The target was a thioesterase from Alistipes, and the binder was a 119-residue nanobody. The site was a largely helical surface, bordered by strands and loops, that mixed charged and hydrophobic side chains.

Target sequence: MARTLTTSIQKRFSDIDPFQHVNNVSQQMYFDVGKMEYYEKILGADALLGDLRIVTVSTSTSYLGQVRMTDPVRITTTCERIGTKSLTLFQQMLVGEEVRSESRSVMVVFDFPNQCSRPVPDEWRRRLLAE

Starting nanobody: QVQLVESGGGLVQAGGSLRLSCGASGTTFIIFAMGWYRQASGKQRELVASILRFGTIKYADSVKGRFTISRDNAKNTVYLQMNSLKPEDTAVYYCKAEVSTGYGTLDYWGQGTQVTVSS

Folding the sequences together gives this model.
Amino acid sequence: MARTLTTSIQKRFSDIDPFQHVNNVSQQMYFDVGKMEYYEKILGADALLGDLRIVTVSTSTSYLGQVRMTDPVRITTTCERIGTKSLTLFQQMLVGEEVRSESRSVMVVFDFPNQCSRPVPDEWRRRLLAE
Amino acid sequence: QVQLVESGGGLVQAGGSLRLSCGASGTTFIIFAMGWYRQASGKQRELVASILRFGTIKYADSVKGRFTISRDNAKNTVYLQMNSLKPEDTAVYYCKAEVSTGYGTLDYWGQGTQVTVSS
């Protein structure tokens, strides 16, 4: 099955609305932090330093409960689908054991020098599915 | 704008040590992948070491075991500790900061600091 990574989030005052809840824009930024750590830890340095990058095509997020400034936030990230040139990441924002938001993102492997999409490298596919 | 300033280069005898520092001006240092590159006279610039946003480190094979990269996000500084220096380590050493955006990659380079290792 696909590997899951848990990412701890450090919050800032600008993340909250006047009622001391984390707004939806900041929650999207937390999901992005989870994606970046997932790529770094699961795919490794070559995936981040090389010519192929993973870019977001679409994201769908459900906000299921409030997140307060004092809540310790963790993001879980897993790859739930790998296509030829794409992958779908599923993420949950957790406070304790409670899911407060969840998100699905479709990502594409992009060759920045040549400005085109590319197939998911076999090594990345192995790492996403291994262990 | 992000500006990178290297320091700590100089002349050292083979077997010696140097510590390079790269200070970054800017408020978003922690989101950058940081790296050290070097360019010897007449050669292409090559990666020496990198430390990514979440701490993943990569070294060139030629320096593994001798060089150590680290970052201090509170001081907006990345370091390269160079031990057991060899004449072939002689080069200009450049600091690089990189971050991916939705429209590409933003790269910033320092001006470089000379390291000369005499035999």
């Amino acid at each position: 099955m696909a590997r899951t990574l848990t990412t701890s989030i450090q919050k800032r005052f600008s993340d909250i609305d006047p009622f001391q809840h984390v707004n939806n824009v900041s929650q999207q930024m937390y999901f992005d932090v989870g994606k970046m750590e997932y790529y770094e830890k699961i795919l490794g340095a070559d995936a981040l330093l090389g010519d192929l990058r993973i870019v977001t095509v679409s994201t769908s997020t459900s906000y299921l409960g409030q997140v307060r400034m004092t809540d310790p936030v963790r993001i879980t990230t897993t790859c739930e689908r790998i296509g030829t040139k794409s992958l779908t990441l599923f993420q949950q924002m957790l406070v304790g054991e409670e899911v407060r938001s969840e998100s699905r993102s479709v990502m594409v492997v992009f060759d920045f020098p040549n400005q085109c999409s590319r197939p998911v490298p076999d090594e990345w596919r192995r790492r996403l599915l291994a262990e | 704008q992000v500006q990178l300033v290297e320091s700590g280069g100089g002349l050292v005898q083979a077997g010696g040590s140097l510590r390079l520092s790269c200070g970054a001006s800017g408020t978003t240092f922690i989101i950058f992948a940081m790296g050290w590159y070097r360019q010897a006279s007449g050669k292409q610039r090559e990666l020496v070491a990198s430390i990514l946003r979440f701490g993943t480190i990569k070294y060139a094979d030629s320096v593994k075991g001798r060089f150590t990269i680290s970052r201090d996000n509170a001081k907006n500084t990345v370091y390269l500790q160079m031990n057991s220096l060899k004449p072939e380590d002689t080069a200009v050493y450049y600091c690089k900061a990189e971050v991916s955006t939705g429209y590409g990659t933003l790269d910033y380079w320092g001006q470089g600091t000379q390291v000369t290792v005499s035999s």

Numbering runs sequentially along each chain rather than following an antibody scheme. All structures and binding effects came from computation, and none was measured.

## Mutant 1: K58H

In the starting design, CDR2 residue Lys58 packed on target Ala45 and formed a salt bridge with Asp46. Set against that design, the K58H mutant was predicted to bind far more weakly. It had no reliable pose. Histidine is shorter and mostly uncharged, so it probably could not sustain the salt bridge.

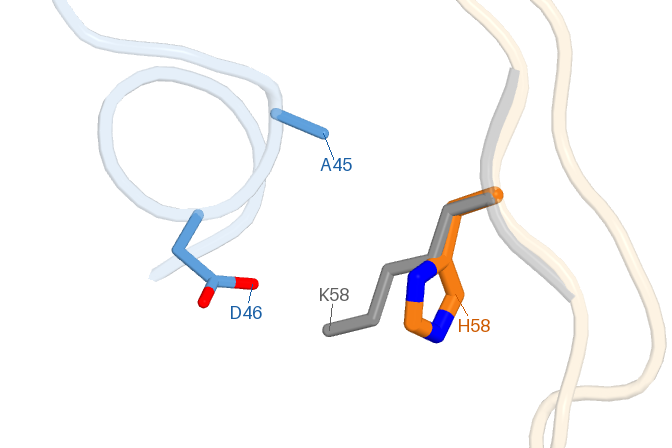
K58H on the earlier pose near target Ala45 and Asp46, with the old side chain gray, the new one orange and target residues blue. In every panel, a dashed line is a polar contact in that particular model; the text follows the consensus of the predictions, so the two can differ.

## Mutant 2: T105D

Thr105 in CDR3 hydrogen-bonded to target Arg53. With T105D, predicted binding dropped sharply, and no pose could be trusted. Aspartate might have paired with the arginine, but the result suggested that a small neutral hydroxyl suited this position better than a charge.

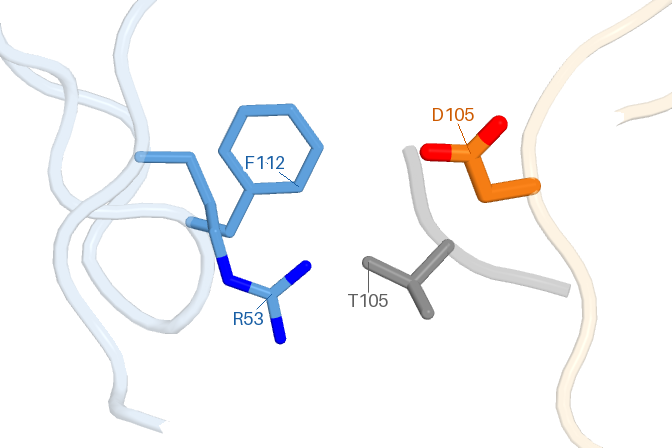
T105D on the earlier pose, with target Arg53 and Phe112.

## Mutant 3: Y103R

Tyr103 in CDR3 had no persistent target contact. In the Y103R mutant, predicted recognition of the target improved, and it became the running best.

Arg103 only grazed target Phe112, but the pose shifted. Binder Phe32 and Glu98 gained packing on target Leu49, and Phe54 gained a backbone hydrogen bond to Lys41. Binder Leu52 lost target Leu48 and Leu49, and the Lys58 salt bridge disappeared. The arginine's own contact did not explain the gain.

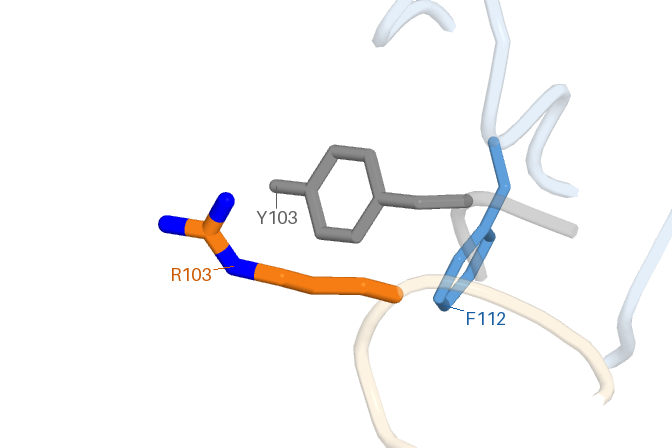
Y103R near target Phe112, with the old binder laid onto the new pose.

## Mutant 4: R53Y+T101R

Binder Arg53 in CDR2 made a backbone hydrogen bond to target Glu40, while Thr101 in CDR3 brushed target Arg53 and Phe112. R53Y+T101R was predicted to bind about as tightly as the running best and was not kept.

Tyr53 made only marginal contact with Glu40, and Arg101 had no steady partner. In a shifted pose, binder Ile30 reached target Val33, and Ser50 and Leu52 replaced Phe32 and Glu98 against target Leu49. Gains and losses may have cancelled.

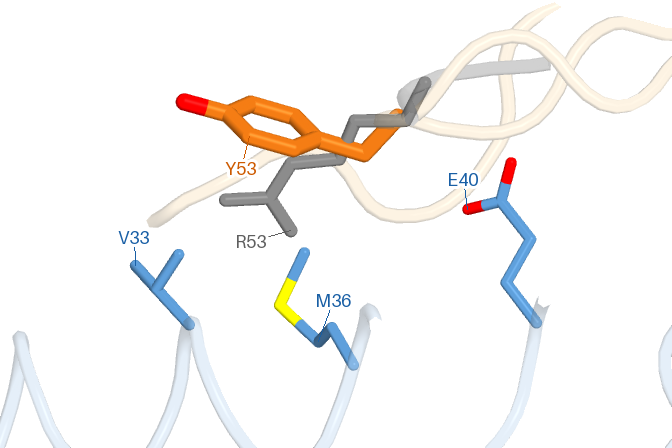
R53Y with target Val33, Met36 and Glu40.

## Mutant 5: S100A+T105V

CDR3 residues Ser100 and Thr105 both hydrogen-bonded to target Arg53, and Thr105 also bonded to the Leu49 backbone. Against the running best, predicted binding of S100A+T105V was far inferior, with no dependable pose. Losing both hydroxyls probably left the arginine short of partners, although this mutant could not apportion the effect.

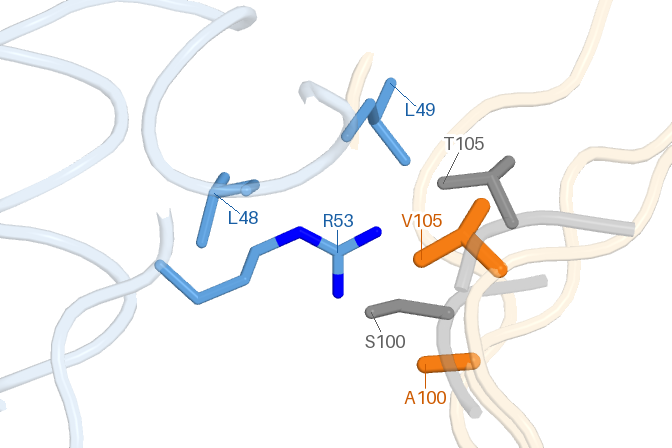
S100A+T105V on the earlier pose, with target Leu48, Leu49 and Arg53.

## Mutant 6: L52S+F54L

In CDR2, Leu52 packed on target Glu40 and Ala45. Phe54 lay against Val33, Met36, Glu37 and Glu40, with backbone hydrogen bonds to Glu40 and Lys41. Given L52S+F54L, computed binding fell, and the pose was uncertain. Both mutations removed nonpolar surface, and either could have been responsible.

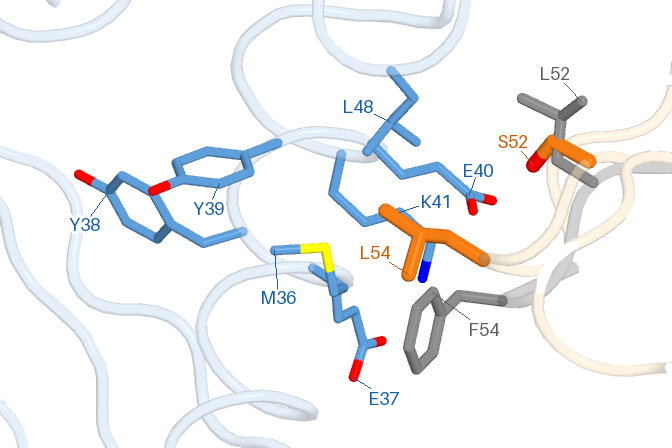
L52S+F54L on the earlier pose, with target Met36 through Lys41 and Leu48.

## Mutant 7: L52D

L52D changed only the leucine resting on target Glu40 and Ala45. Modelled recognition was much poorer than in the running best, and no convincing pose emerged. A carboxylate here would probably be repelled by Glu40 and make a poor packing partner for Ala45.

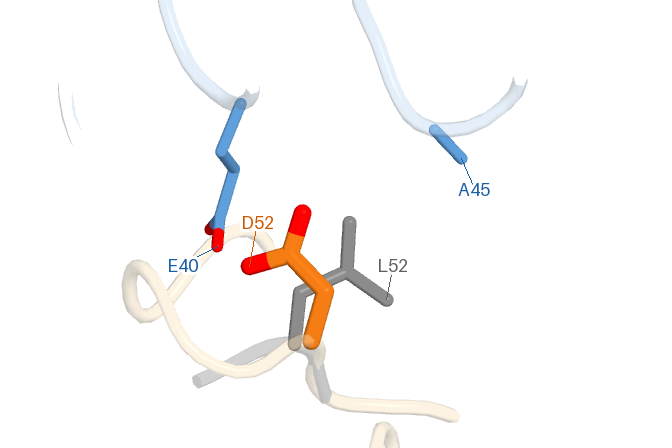
L52D on the earlier pose, with target Glu40 and Ala45.

## Mutant 8: T105V

T105V alone replaced the threonine that bonded to target Arg53 and the Leu49 backbone. The mutant was expected to bind more loosely and lacked a reliable pose. Valine has nearly the same shape as threonine, which pointed to the hydroxyl as the useful feature. The larger loss in mutant 5 suggested that Ser100 also contributed.

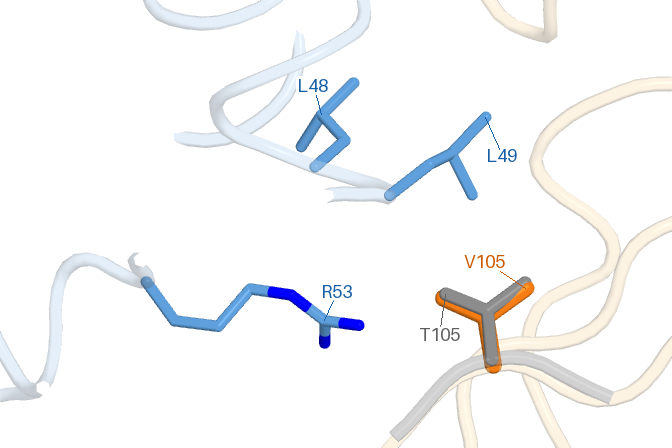
T105V on the earlier pose, with target Leu48, Leu49 and Arg53.

## Mutant 9: F54K

F54K replaced the ring covering target Val33, Met36, Glu37 and Glu40. Its predicted binding was inferior to that of the running best. Lys54 formed a salt bridge with Glu37 in a different pose, but that pairing apparently could not replace the ring's broad packing.

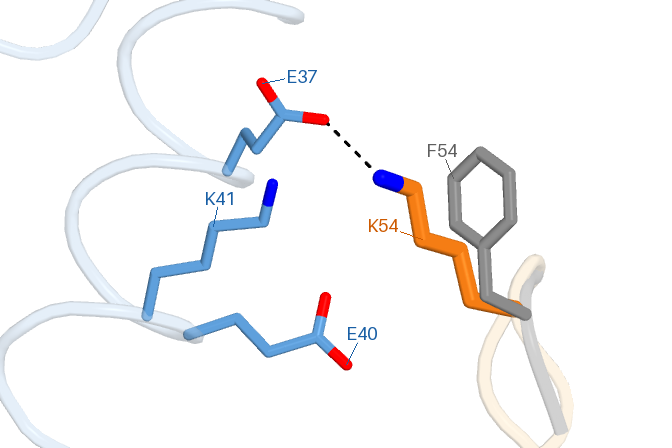
F54K with target Glu37, Glu40 and Lys41, the old binder laid onto the new pose.

## Mutant 10: L52F

Binder Leu52 still packed only on target Glu40 and Ala45. With L52F, predicted binding rose greatly, and this mutant became the running best.

Phe52 kept both contacts and also reached Leu48 and Leu49. As the pose shifted, binder Ile30 settled on target Met29, Val33 and Met36, while the three contacts gained in mutant 3 were lost. The larger ring probably filled the hydrophobic patch more completely than leucine had.

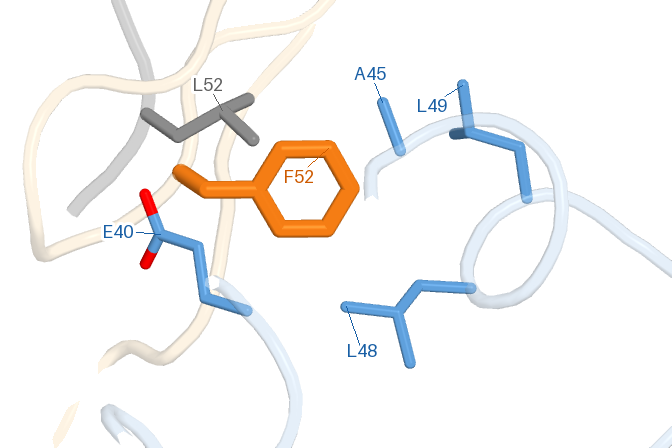
L52F with target Glu40, Ala45, Leu48 and Leu49.

## Mutant 11: S50G+T56V

In CDR2, Ser50 packed on target Leu49, and Thr56 held Glu40 through packing and both backbone and side-chain hydrogen bonds. In S50G+T56V, predicted recognition was far poorer than in the running best.

Gly50 had no stable contact. Val56 kept the backbone bond and packed on Glu40 and Ala45, but lacked the hydroxyl. Binder Arg53 also lost its bond to Glu40, and CDR1 contacts rearranged. A looser hold on Glu40 was a plausible cause, though the mutations were not separated.

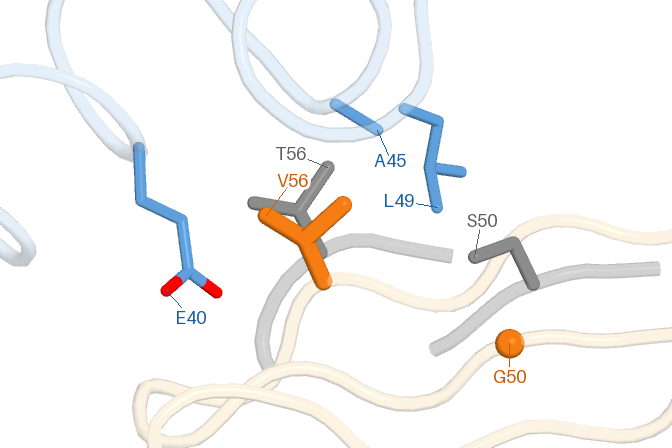
S50G+T56V with target Glu40, Ala45 and Leu49.

## Mutant 12: F54V

Binder Phe54 now packed on target Thr7 as well as Val33, Met36, Glu37 and Glu40, and its backbone bonded to Glu40. F54V was predicted to bind much more loosely and gave no trustworthy pose. Valine is hydrophobic but was probably too small to span this surface.

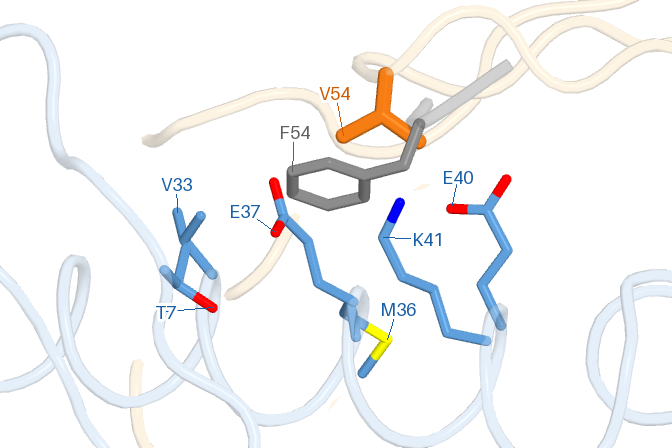
F54V with target Thr7, Val33, Met36, Glu37, Glu40 and Lys41.

## Mutant 13: F52A+F54Y

F52A+F54Y altered both CDR2 rings, one facing target Ala45, Leu48 and Leu49, the other Val33, Met36 and Glu37. Computed binding was far inferior to that of the running best, and the pose was unresolved. Alanine probably left the leucine patch uncovered, so the tyrosine could not be judged separately.

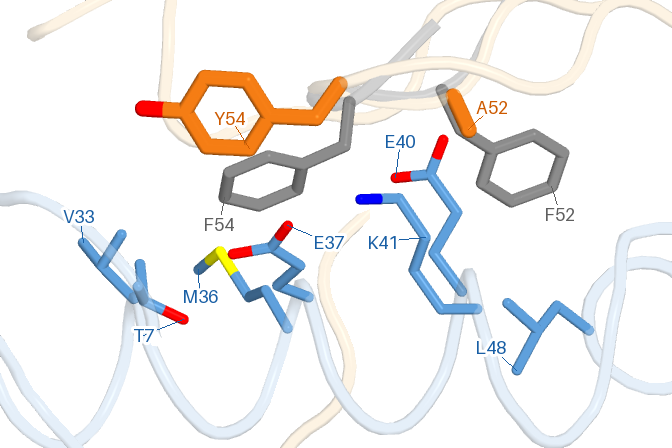
F52A+F54Y on the earlier pose, with target Thr7, Val33, Met36, Glu37, Glu40, Lys41 and Leu48.

## Mutant 14: F52A+T56I

Binder Phe52 and Thr56 both packed on target Glu40, with Phe52 extending to the leucine patch and Thr56 adding hydrogen bonds. Given F52A+T56I, predicted binding dropped steeply, again without a dependable pose. The loss of the ring, the hydroxyl or both could have accounted for this.

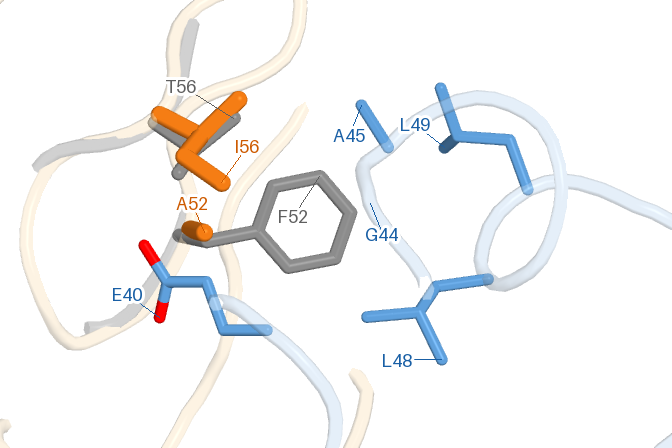
F52A+T56I on the earlier pose, with target Glu40, Gly44, Ala45, Leu48 and Leu49.

## Mutant 15: G102Y

Gly102 in CDR3 lightly touched target Asp32 and Thr56. In the G102Y mutant, modelled recognition was poorer than in the running best. Tyr102 only skimmed Val25, Asp32 and Thr56, while binder Ser100 gained packing on target Met36. These contacts did not explain the loss, though the loop may have needed glycine's flexibility.

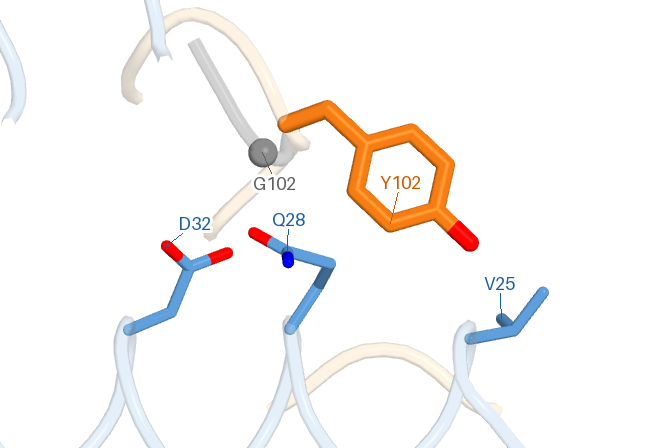
G102Y with target Val25, Gln28 and Asp32.

## Mutant 16: I30M+G104Y

Ile30 in CDR1 packed on target Met29, Val33 and Met36, and Gly104 in CDR3 grazed Ile54. I30M+G104Y was predicted to bind more tightly and became the running best.

Met30 packed on target Met29 and Asp32, and Tyr104 on Val55 and Phe112. Binder Arg103 gained packing on target Thr56, and a close like-charge approach between binder Lys96 and target Arg53 disappeared. The new aromatic packing and reduced repulsion may both have helped, but neither mutation was tested alone.

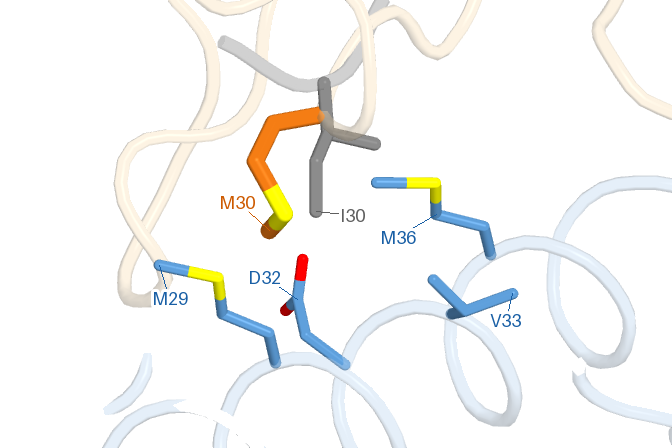
I30M with target Met29, Asp32, Val33 and Met36.

## Mutant 17: F52Y+G55P

Binder Phe52 packed on target Glu40, Ala45, Leu48 and Leu49, and the Gly55 backbone bonded to Glu40. Against the running best, predicted binding of F52Y+G55P was far inferior, with no reliable pose. Proline lacks a backbone NH and restricts loop shape, while tyrosine brings a hydroxyl to a largely nonpolar patch. Either could have been disruptive.

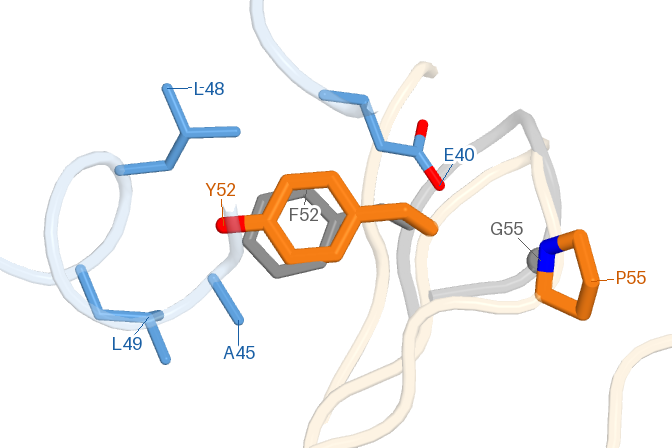
F52Y+G55P on the earlier pose, with target Glu40, Ala45, Leu48 and Leu49.

## The best design

Mutant 16, carrying I30M+L52F+Y103R+G104Y, was the best overall. It had a confidently modelled interface and was predicted to bind far better than the starting design.

Final nanobody: QVQLVESGGGLVQAGGSLRLSCGASGTTFMIFAMGWYRQASGKQRELVASIFRFGTIKYADSVKGRFTISRDNAKNTVYLQMNSLKPEDTAVYYCKAEVSTGRYTLDYWGQGTQVTVSS

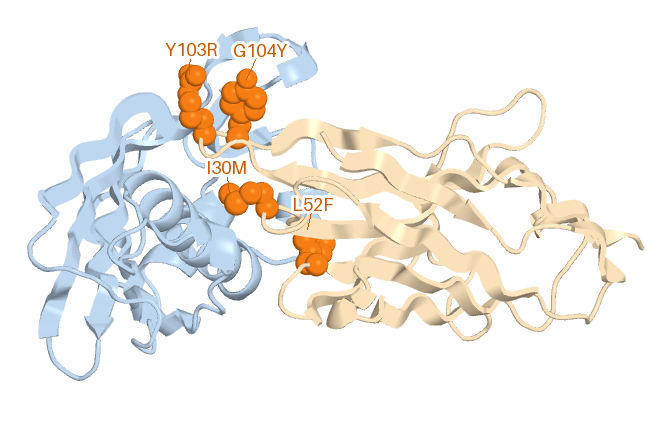
The final complex, with the target pale blue, the binder pale orange and side chains that differ from the start as orange spheres.

## What the predictions favored

The predictions favored a CDR2 loop wrapped around target Glu40, with backbone hydrogen bonds from binder residues 53 to 56 and a hydroxyl at 56. Phenylalanine was preferred on both sides, at 52 against target Ala45, Leu48 and Leu49, and at 54 against Val33, Met36 and Glu37. Binder Lys58 supplied a positive partner for target Asp46.

Around this core, CDR1 residues Phe29, Met30 and Phe32 provided nonpolar packing along the helical surface. In CDR3, Arg103 bonded backbone to backbone with target Thr56, Tyr104 covered Val55 and Phe112, Ser100 bonded to Asp32, and Asp107 paired with Arg53. Threonine was favored over valine or aspartate at binder position 105, although that evidence came from earlier poses.

The predictions disfavored small or charged side chains at binder positions 52 and 54, histidine at 58 and tyrosine at 102. Removing the hydroxyl at 56 or placing proline at 55 also looked risky, but those changes were tested only alongside others.